Mutations in a minibinder against bile-acid 7-alpha-dehydratase

Target, bile-acid 7-alpha-dehydratase from Mycobacteriales: MTPHAELVAFYELTQAKATYCRTLDTKDWNGLAALMVDDVEFGMSDGESEPDMTVGRNEVLALLKSLVAGAKTAHQVHTPEIDLAGDEAQVIWAVQDRAVFDNGTSVTGYGHYTERWVRRADEWLLASLRLSHLITDVKSTG

Starting design, a 76-residue helical minibinder: SEKRRYIERLRRRVRKETNMPLTEAVILLGGASEVGDAEEVRRLARILRRAMKPKSSPEDLETLDRTAEALVRALQ

Computed backbone of the complex, before any changes:
């Protein structure tokens, strides 16, 4: 792949991931769904352990809805590591995420997204996402 | 009711988990505390603890326990 094509893919993938984070944080479920393949995979883990994976766009959206229900969230990602191979990309993002509930609990996580994206019809779509938290800070008041 | 169905769906999903991370467990407990009473939060906390336990550190399990107790106190 040429250096120019790699820079274009870098830009497109960063835009797609920014949209993922914004649609999730604003609970724009249609916008979030539009970024996913039909058989998308999602899992969460602490550290290097292998997560249980949820498969299917509808199933993954239902899980995400349950995780952010009743919370204000922010997911912020940083400069990716991208491995391109034709119409596929393996991407690692550093992430900080935070959920705040009315009941005084807040959770801040630090770690990495490890993802596979596929290009279909000139769009990058999320095929697989694993969120690994290396540091988890939990605050409760009450 | 809609709140009761939400908590029941949550419990059914969690019972199938065998490697739940601390972050997910705390988020689910926080969500449940927004719609349930103290007894429902206690019940979910016990289920979450079992879903975590095979692979969780003692420190992570203690963090879940402290979080659950704080949420229960806030609801009473």
């Amino acid at each position: 792949m040429t250096p120019h094509a790699e820079l274009v893919a870098f830009y497109e993938l960063t835009q797609a991931k920014a949209t993922y984070c914004r649609t999730l944080d604003t609970k724009d479920w249609n916008g979030l769904a539009a970024l996913m393949v039909d058989d998308v995979e999602f899992g969460m883990s602490d550290g290097e352990s292998e997560p249980d994976m949820t498969v299917g766009r509808n199933e993954v959206l239902a899980l995400l809805k349950s995780l952010v229900a009743g919370a204000k969230t922010a997911h912020q990602v940083h400069t990716p590591e991208i491995d391109l191979a034709g119409d596929e990309a393996q991407v690692i993002w550093a992430v900080q995420d935070r959920a705040v509930f009315d009941n005084g609990t807040s959770v801040t996580g630090y770690g990495h997204y490890t993802e596979r994206w596929v290009r279909r019809a000139d769009e990058w779509l999320l095929a697989s996402l694993r969120l690994s938290h290396l540091i988890t800070d939990v605050k409760s008041t009450g | 009711s809609e709140k009761r169905r939400y908590i029941e769906r949550l419990r059914r999903r969690v019972r199938k988990e065998t490697n739940m991370p601390l972050t997910e467990a705390v988020i689910l407990l926080g969500g449940a505390s927004e719609v349930g009473d103290a007894e429902e939060v206690r019940r979910l906390a016990r289920i979450l603890r079992r879903a975590m336990k095979p692979k969780s550190s003692p420190e992570d399990l203690e963090t879940l326990d402290r979080t659950a107790e704080a949420l229960v106190r806030a609801l009473q």

The target site combines helix residues Leu63, Ser66 and Leu67 with strand residues such as Met44, Phe101, Val107, His133 and Val138, bordered by loops bearing Asp46, Asp52 and Asn103. Binder helix 2 makes most of the contacts, joined by the preceding loop and helices 1 and 4. Residues below are the binder's unless assigned to the target. All structures and binding effects come from computation, not experiment. Each mutant is built on the current lead, initially the starting design.

Arg13Phe: predicted binding holds steady, and the mutation is not kept. The helix 1 arginine only grazes target Leu63 and Ser66, whereas the phenyl ring settles against that leucine. Losses elsewhere, including hydrogen bonds to target Asp46 and His133, may cancel this hydrophobic gain.

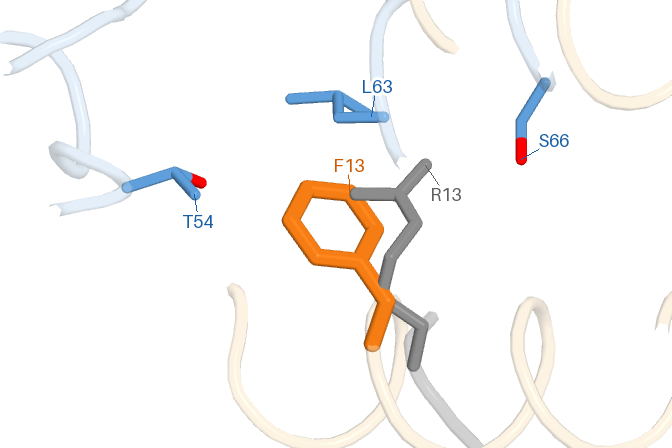
Arg13Phe, with the old side chain gray, the new one orange, and target Thr54, Leu63 and Ser66 blue. Dashes in these pictures mark polar contacts in a single prediction; the description keeps to bonds found in a majority of the models.

The Leu22Glu + Arg73Met mutations compromise predicted affinity and are dropped. Leu22 in helix 2 rests on target Thr136 and bonds through its backbone to target Asp46, while Arg73 in helix 4 hydrogen-bonds to the backbone of target Gly142. The mutant cannot be placed reliably, so repulsion between Glu22 and the aspartate is only a possibility.

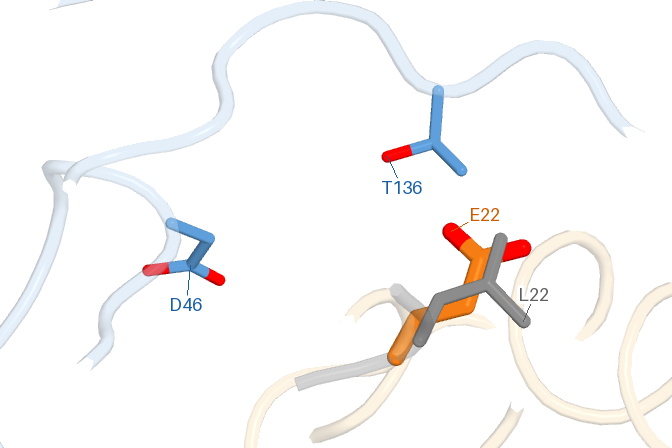
Leu22Glu beside target Asp46 and Thr136.

For Thr23Ser + Glu34Tyr, modelled binding is essentially unchanged, and the current lead stays. Serine preserves the hydroxyl that bonds from helix 2 to target His133. Tyr34 removes a negative charge near target Asp102 but trades hydrogen bonds to that loop for contact with target Gly70, plausibly an even exchange.

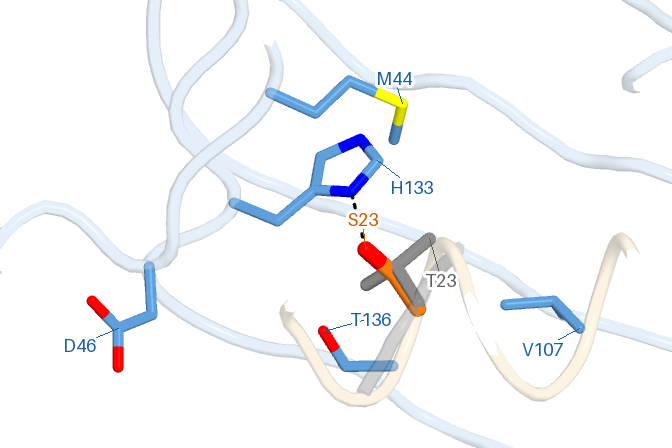
Thr23Ser among target Met44, His133 and Thr136.

Against the target, Ile27Trp is predicted to perform far better and becomes the current lead. Isoleucine, in helix 2, touches target Leu67 and Val107. The larger indole keeps both and extends to target Val68, Thr73, His75, Arg98 and Ala99, suggesting that it fills a recess that isoleucine leaves open.

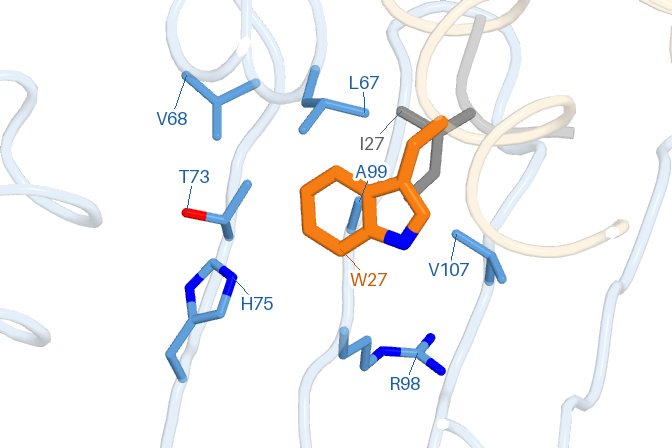
Ile27Trp with target Leu67, Val68, Thr73, His75, Arg98, Ala99 and Val107.

Thr18Tyr + Trp27Val: computed binding deteriorates versus the current lead, which is retained. Valine meets target Leu67, Phe101 and Val107 but lacks the reach of tryptophan. In the loop, Tyr18 loses the backbone hydrogen bond that threonine makes to target Asp52. Either change could be responsible.

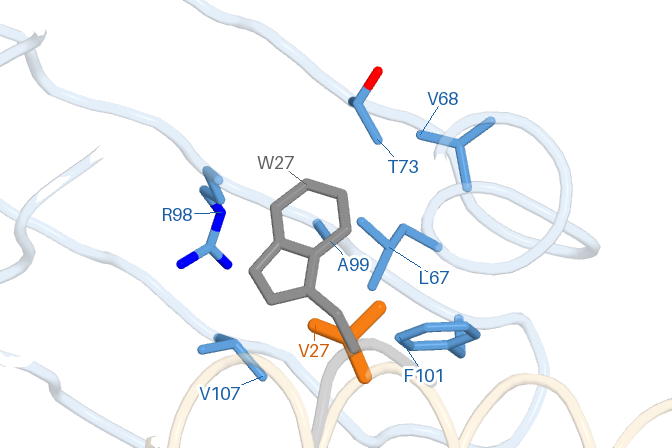
Trp27Val with target Leu67, Val68, Phe101 and Val107.

The Glu17Leu + Asn19Leu + Leu28Lys mutations severely compromise predicted affinity and are discarded. No reliable complex emerges. In the current lead, Glu17 and Asn19 adjoin the target loop at Glu50 and Asp52, and Leu28 lies against target Ser66 and Leu67. Leucines facing a polar loop and a lysine facing a hydrophobic patch probably outweigh any relief of repulsion at Glu17.

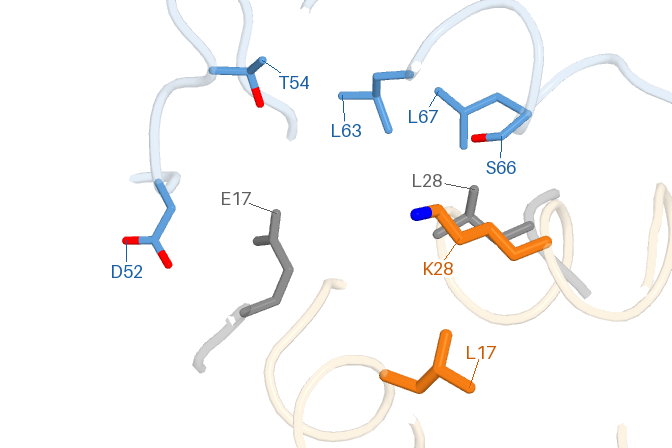
Leu28Lys and Glu17Leu with target Asp52, Leu63, Ser66 and Leu67.

With Ala74Arg, modelled binding deteriorates, so alanine stays. The helix 4 arginine keeps contact with target Asn103 and adds a hydrogen bond to its backbone, but Thr67 loses its bond to target Ser140. With other contacts both gained and lost, the decline has no clear explanation.

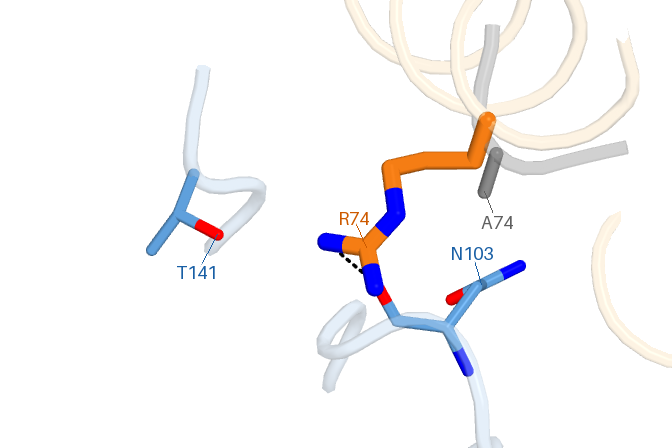
Ala74Arg near target Asn103 and Thr141.

The Trp27Gln + Gly30Ala mutant is predicted to perform far better than the current lead and replaces it. Glutamine gives up the reach of the indole but hydrogen-bonds to the backbone of target Leu67 while lying against target Phe101 and Val107. One turn along helix 2, Gly30 scarcely meets the target, whereas alanine contacts target Phe101 and Thr105 and bonds through its backbone to target Asn103. Alanine may also steady the helix, although the two contributions cannot be separated.

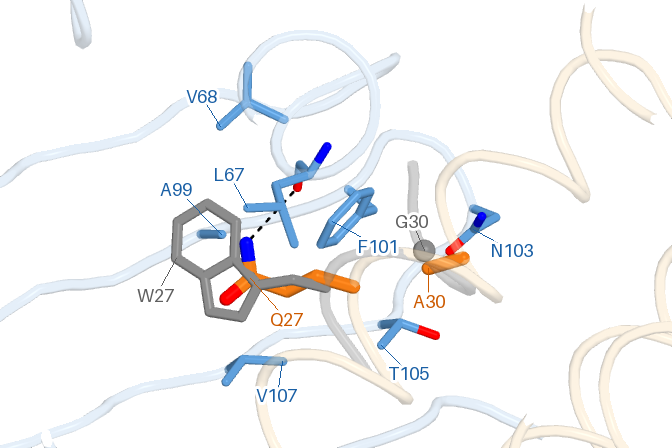
Trp27Gln and Gly30Ala with target Leu67, Phe101, Asn103, Thr105 and Val107.

Thr18Ser: predicted binding holds steady, and threonine is retained. Both residues bond to target Asp52 through the backbone, so the threonine methyl group appears dispensable.

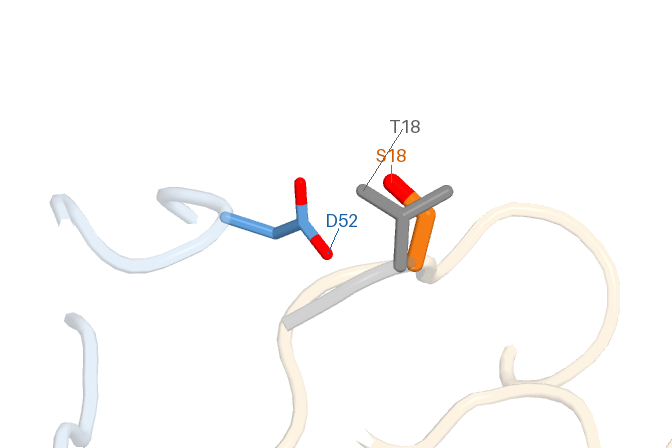
Thr18Ser beside target Asp52.

The Gln27Ile + Ala30Gly + Arg43Ile mutations sharply reduce expected affinity and are rejected. The mutant has no dependable bound model. Restoring the starting residues at 27 and 30 presumably forfeits the hydrogen bond to target Leu67 and the methyl contact with target Phe101. Arg43, in helix 3, has no stable target contact, but replacing it could affect the binder's fold.

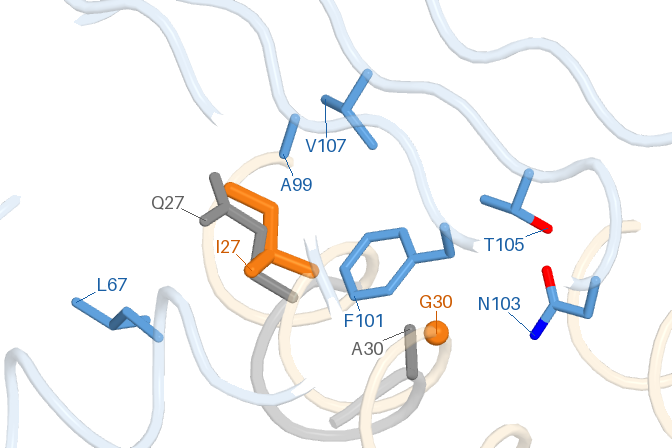
Gln27Ile and Ala30Gly with target Leu67, Phe101, Asn103 and Val107.

For Thr23Tyr, computed binding deteriorates, and the current lead stands. The ring reaches target Met44, Thr108 and Gly109, and the residue hydrogen-bonds to target Asp97. However, the bond to target His133 disappears and Gln27 loses touch with target Val107. A bulky residue here may disturb the seating of helix 2 despite its wider contacts.

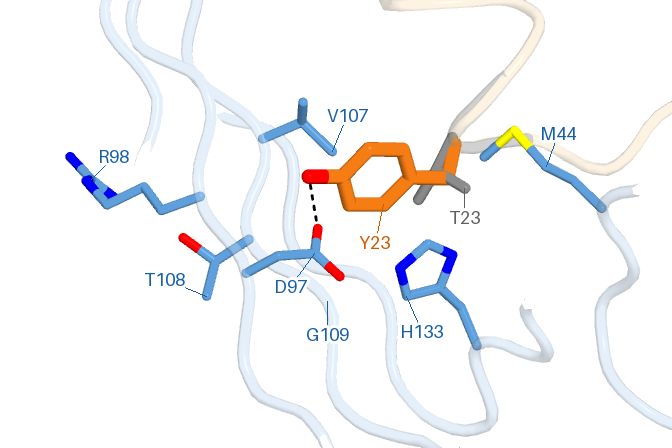
Thr23Tyr among target Met44, Asp97, Val107, Gly109 and His133.

Against the target, Glu17Lys + Thr67Phe is predicted to perform worse and is not adopted. Lysine removes a like-charge pairing with target Asp52, yet only brushes that residue and forms no salt bridge. In helix 4, Phe67 exchanges a hydrogen bond to target Ser140 for packing against target Thr105, Val138 and Ser140. Asn19 and Ala30 also lose backbone bonds, so the cost may lie in polar contacts.

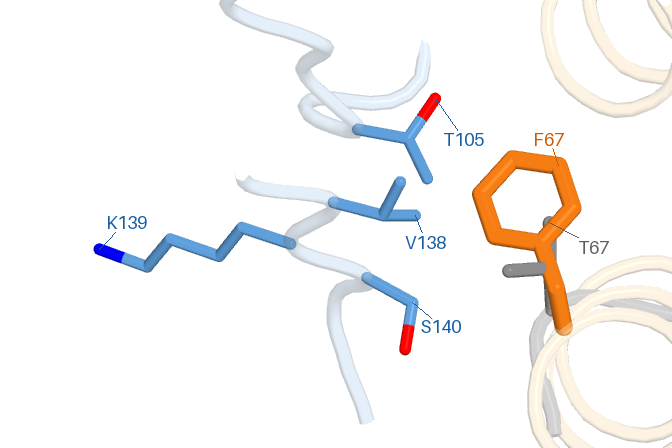
Thr67Phe with target Thr105, Val138 and Ser140.

Thr18His + Gln27Ser + Thr67Lys: modelled binding deteriorates, and none is carried forward. His18 preserves the backbone bond to target Asp52, and Lys67 hydrogen-bonds to target Thr105 and Ser140. Suspicion therefore falls on Ser27, apparently too short to bond to the backbone of target Leu67 or reach target Val107, though Arg73 also loses its bond to target Gly142.

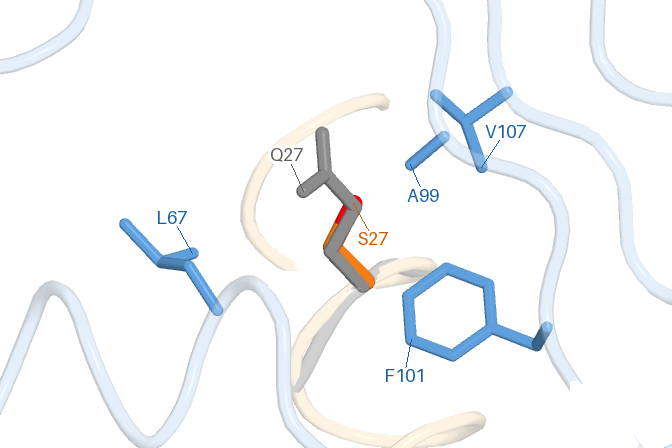
Gln27Ser with target Leu67, Ala99, Phe101 and Val107.

The Arg13Phe + Asn19Gln + Thr23Ser mutations boost predicted affinity, and this mutant becomes the current lead. The longer Gln19 keeps the backbone bond to target Asp52, gains a hydrogen bond to target Ser49 and lies along target Pro51 and Asp52. Thr18 adds a bond to the same aspartate. Phe13 and Ser23 maintain contact with target Leu63 and His133, respectively. Both appear in earlier neutral mutants, which points toward Gln19, but it is not tested alone.

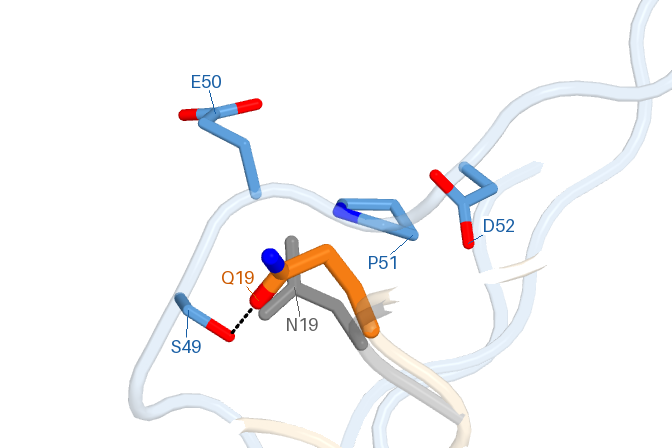
Asn19Gln beside target Ser49, Glu50, Pro51 and Asp52.

With Leu10Arg + Leu71Ile, computed binding deteriorates greatly, and both leucines stay. Leu10 in helix 1 only skims target Ser66, and arginine finds no lasting partner on the target. In helix 4, Ile71 loosens the contact with target Asn103. These modest changes hardly explain the drop, but Tyr6 and Glu17 also lose contacts, suggesting that the new charge displaces helix 1.

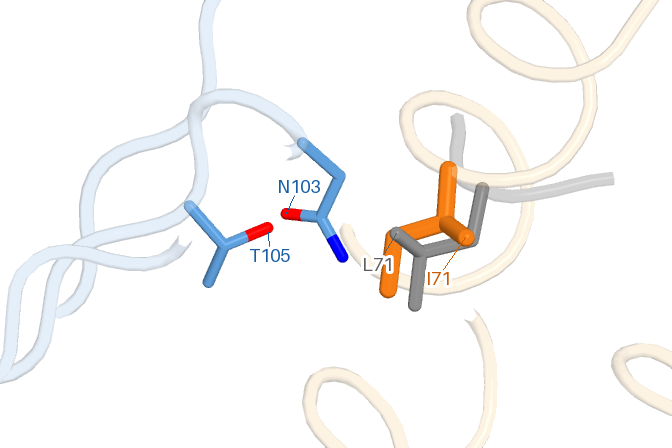
Leu71Ile near target Asn103 and Thr105.

The Gln27Leu + Leu28Val + Lys53Asn mutant is predicted to perform worse than the current lead and is set aside. Leu27 touches the same hydrophobic residues as glutamine, but its side chain cannot hydrogen-bond to target Leu67, and the shorter Val28 largely withdraws from that residue. Loop residue 53 trades salt bridges with target Asp46 and Glu48 for hydrogen bonds to target Asp46 and Ser49. Each loss could contribute.

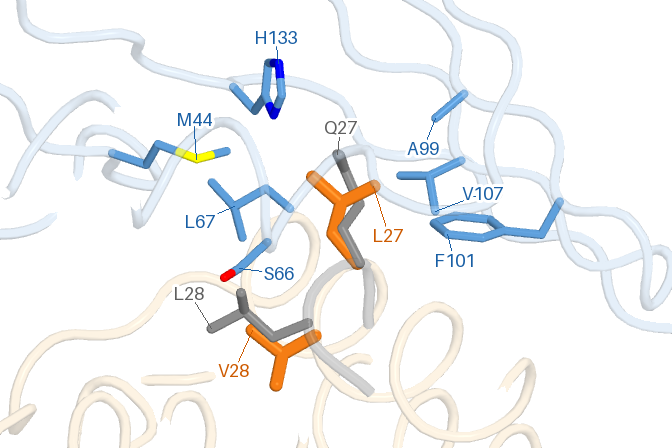
Gln27Leu and Leu28Val with target Ser66, Leu67, Phe101 and Val107.

Leu10Arg + Val26Arg + Arg73Lys: predicted binding deteriorates severely, and the current lead is kept. No trustworthy bound arrangement is found. Val26 normally sits against target Val107 and Val138, a hydrophobic surface likely to resist a long, charged side chain. Leu10Arg, shared with another strongly impaired mutant, may also contribute, and Lys73 may not preserve the bond to target Gly142.

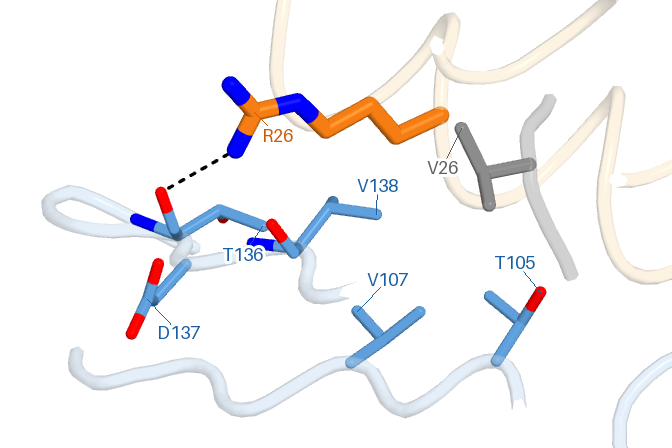
Val26Arg with target Val107, Thr136 and Val138.

The best design overall carries Arg13Phe + Asn19Gln + Thr23Ser + Ile27Gln + Gly30Ala and is predicted to bind far better than the starting design, with a confidently modelled interface.

Final sequence: SEKRRYIERLRRFVRKETQMPLSEAVQLLAGASEVGDAEEVRRLARILRRAMKPKSSPEDLETLDRTAEALVRALQ

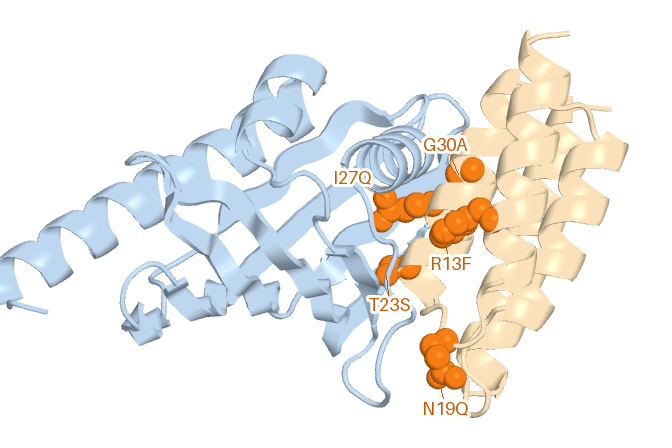
The final complex, with the target pale blue, the binder pale orange and side chains that differ from the start as orange spheres.

The predictions favor an interface carried by helix 2. Position 23 suits a small hydroxyl residue beside target His133, while Val26 and Leu28 cover hydrophobic patches. Position 27 does well with a space-filling tryptophan, and better still with a glutamine that bonds to the backbone of target Leu67 when accompanied by Ala30 against target Phe101. Around this core, the favored contacts are mostly polar: Gln19 along the target loop from Ser49 to Asp52, Lys53 opposite target Asp46 and Glu48, and Thr67 and Arg73 at the target's C-terminal end. The predictions disfavor tyrosine at 23 and arginine at 74. On the weaker evidence of combined mutations, they also argue against valine, serine or leucine at 27 and charged side chains at 10, 22, 26 and 28.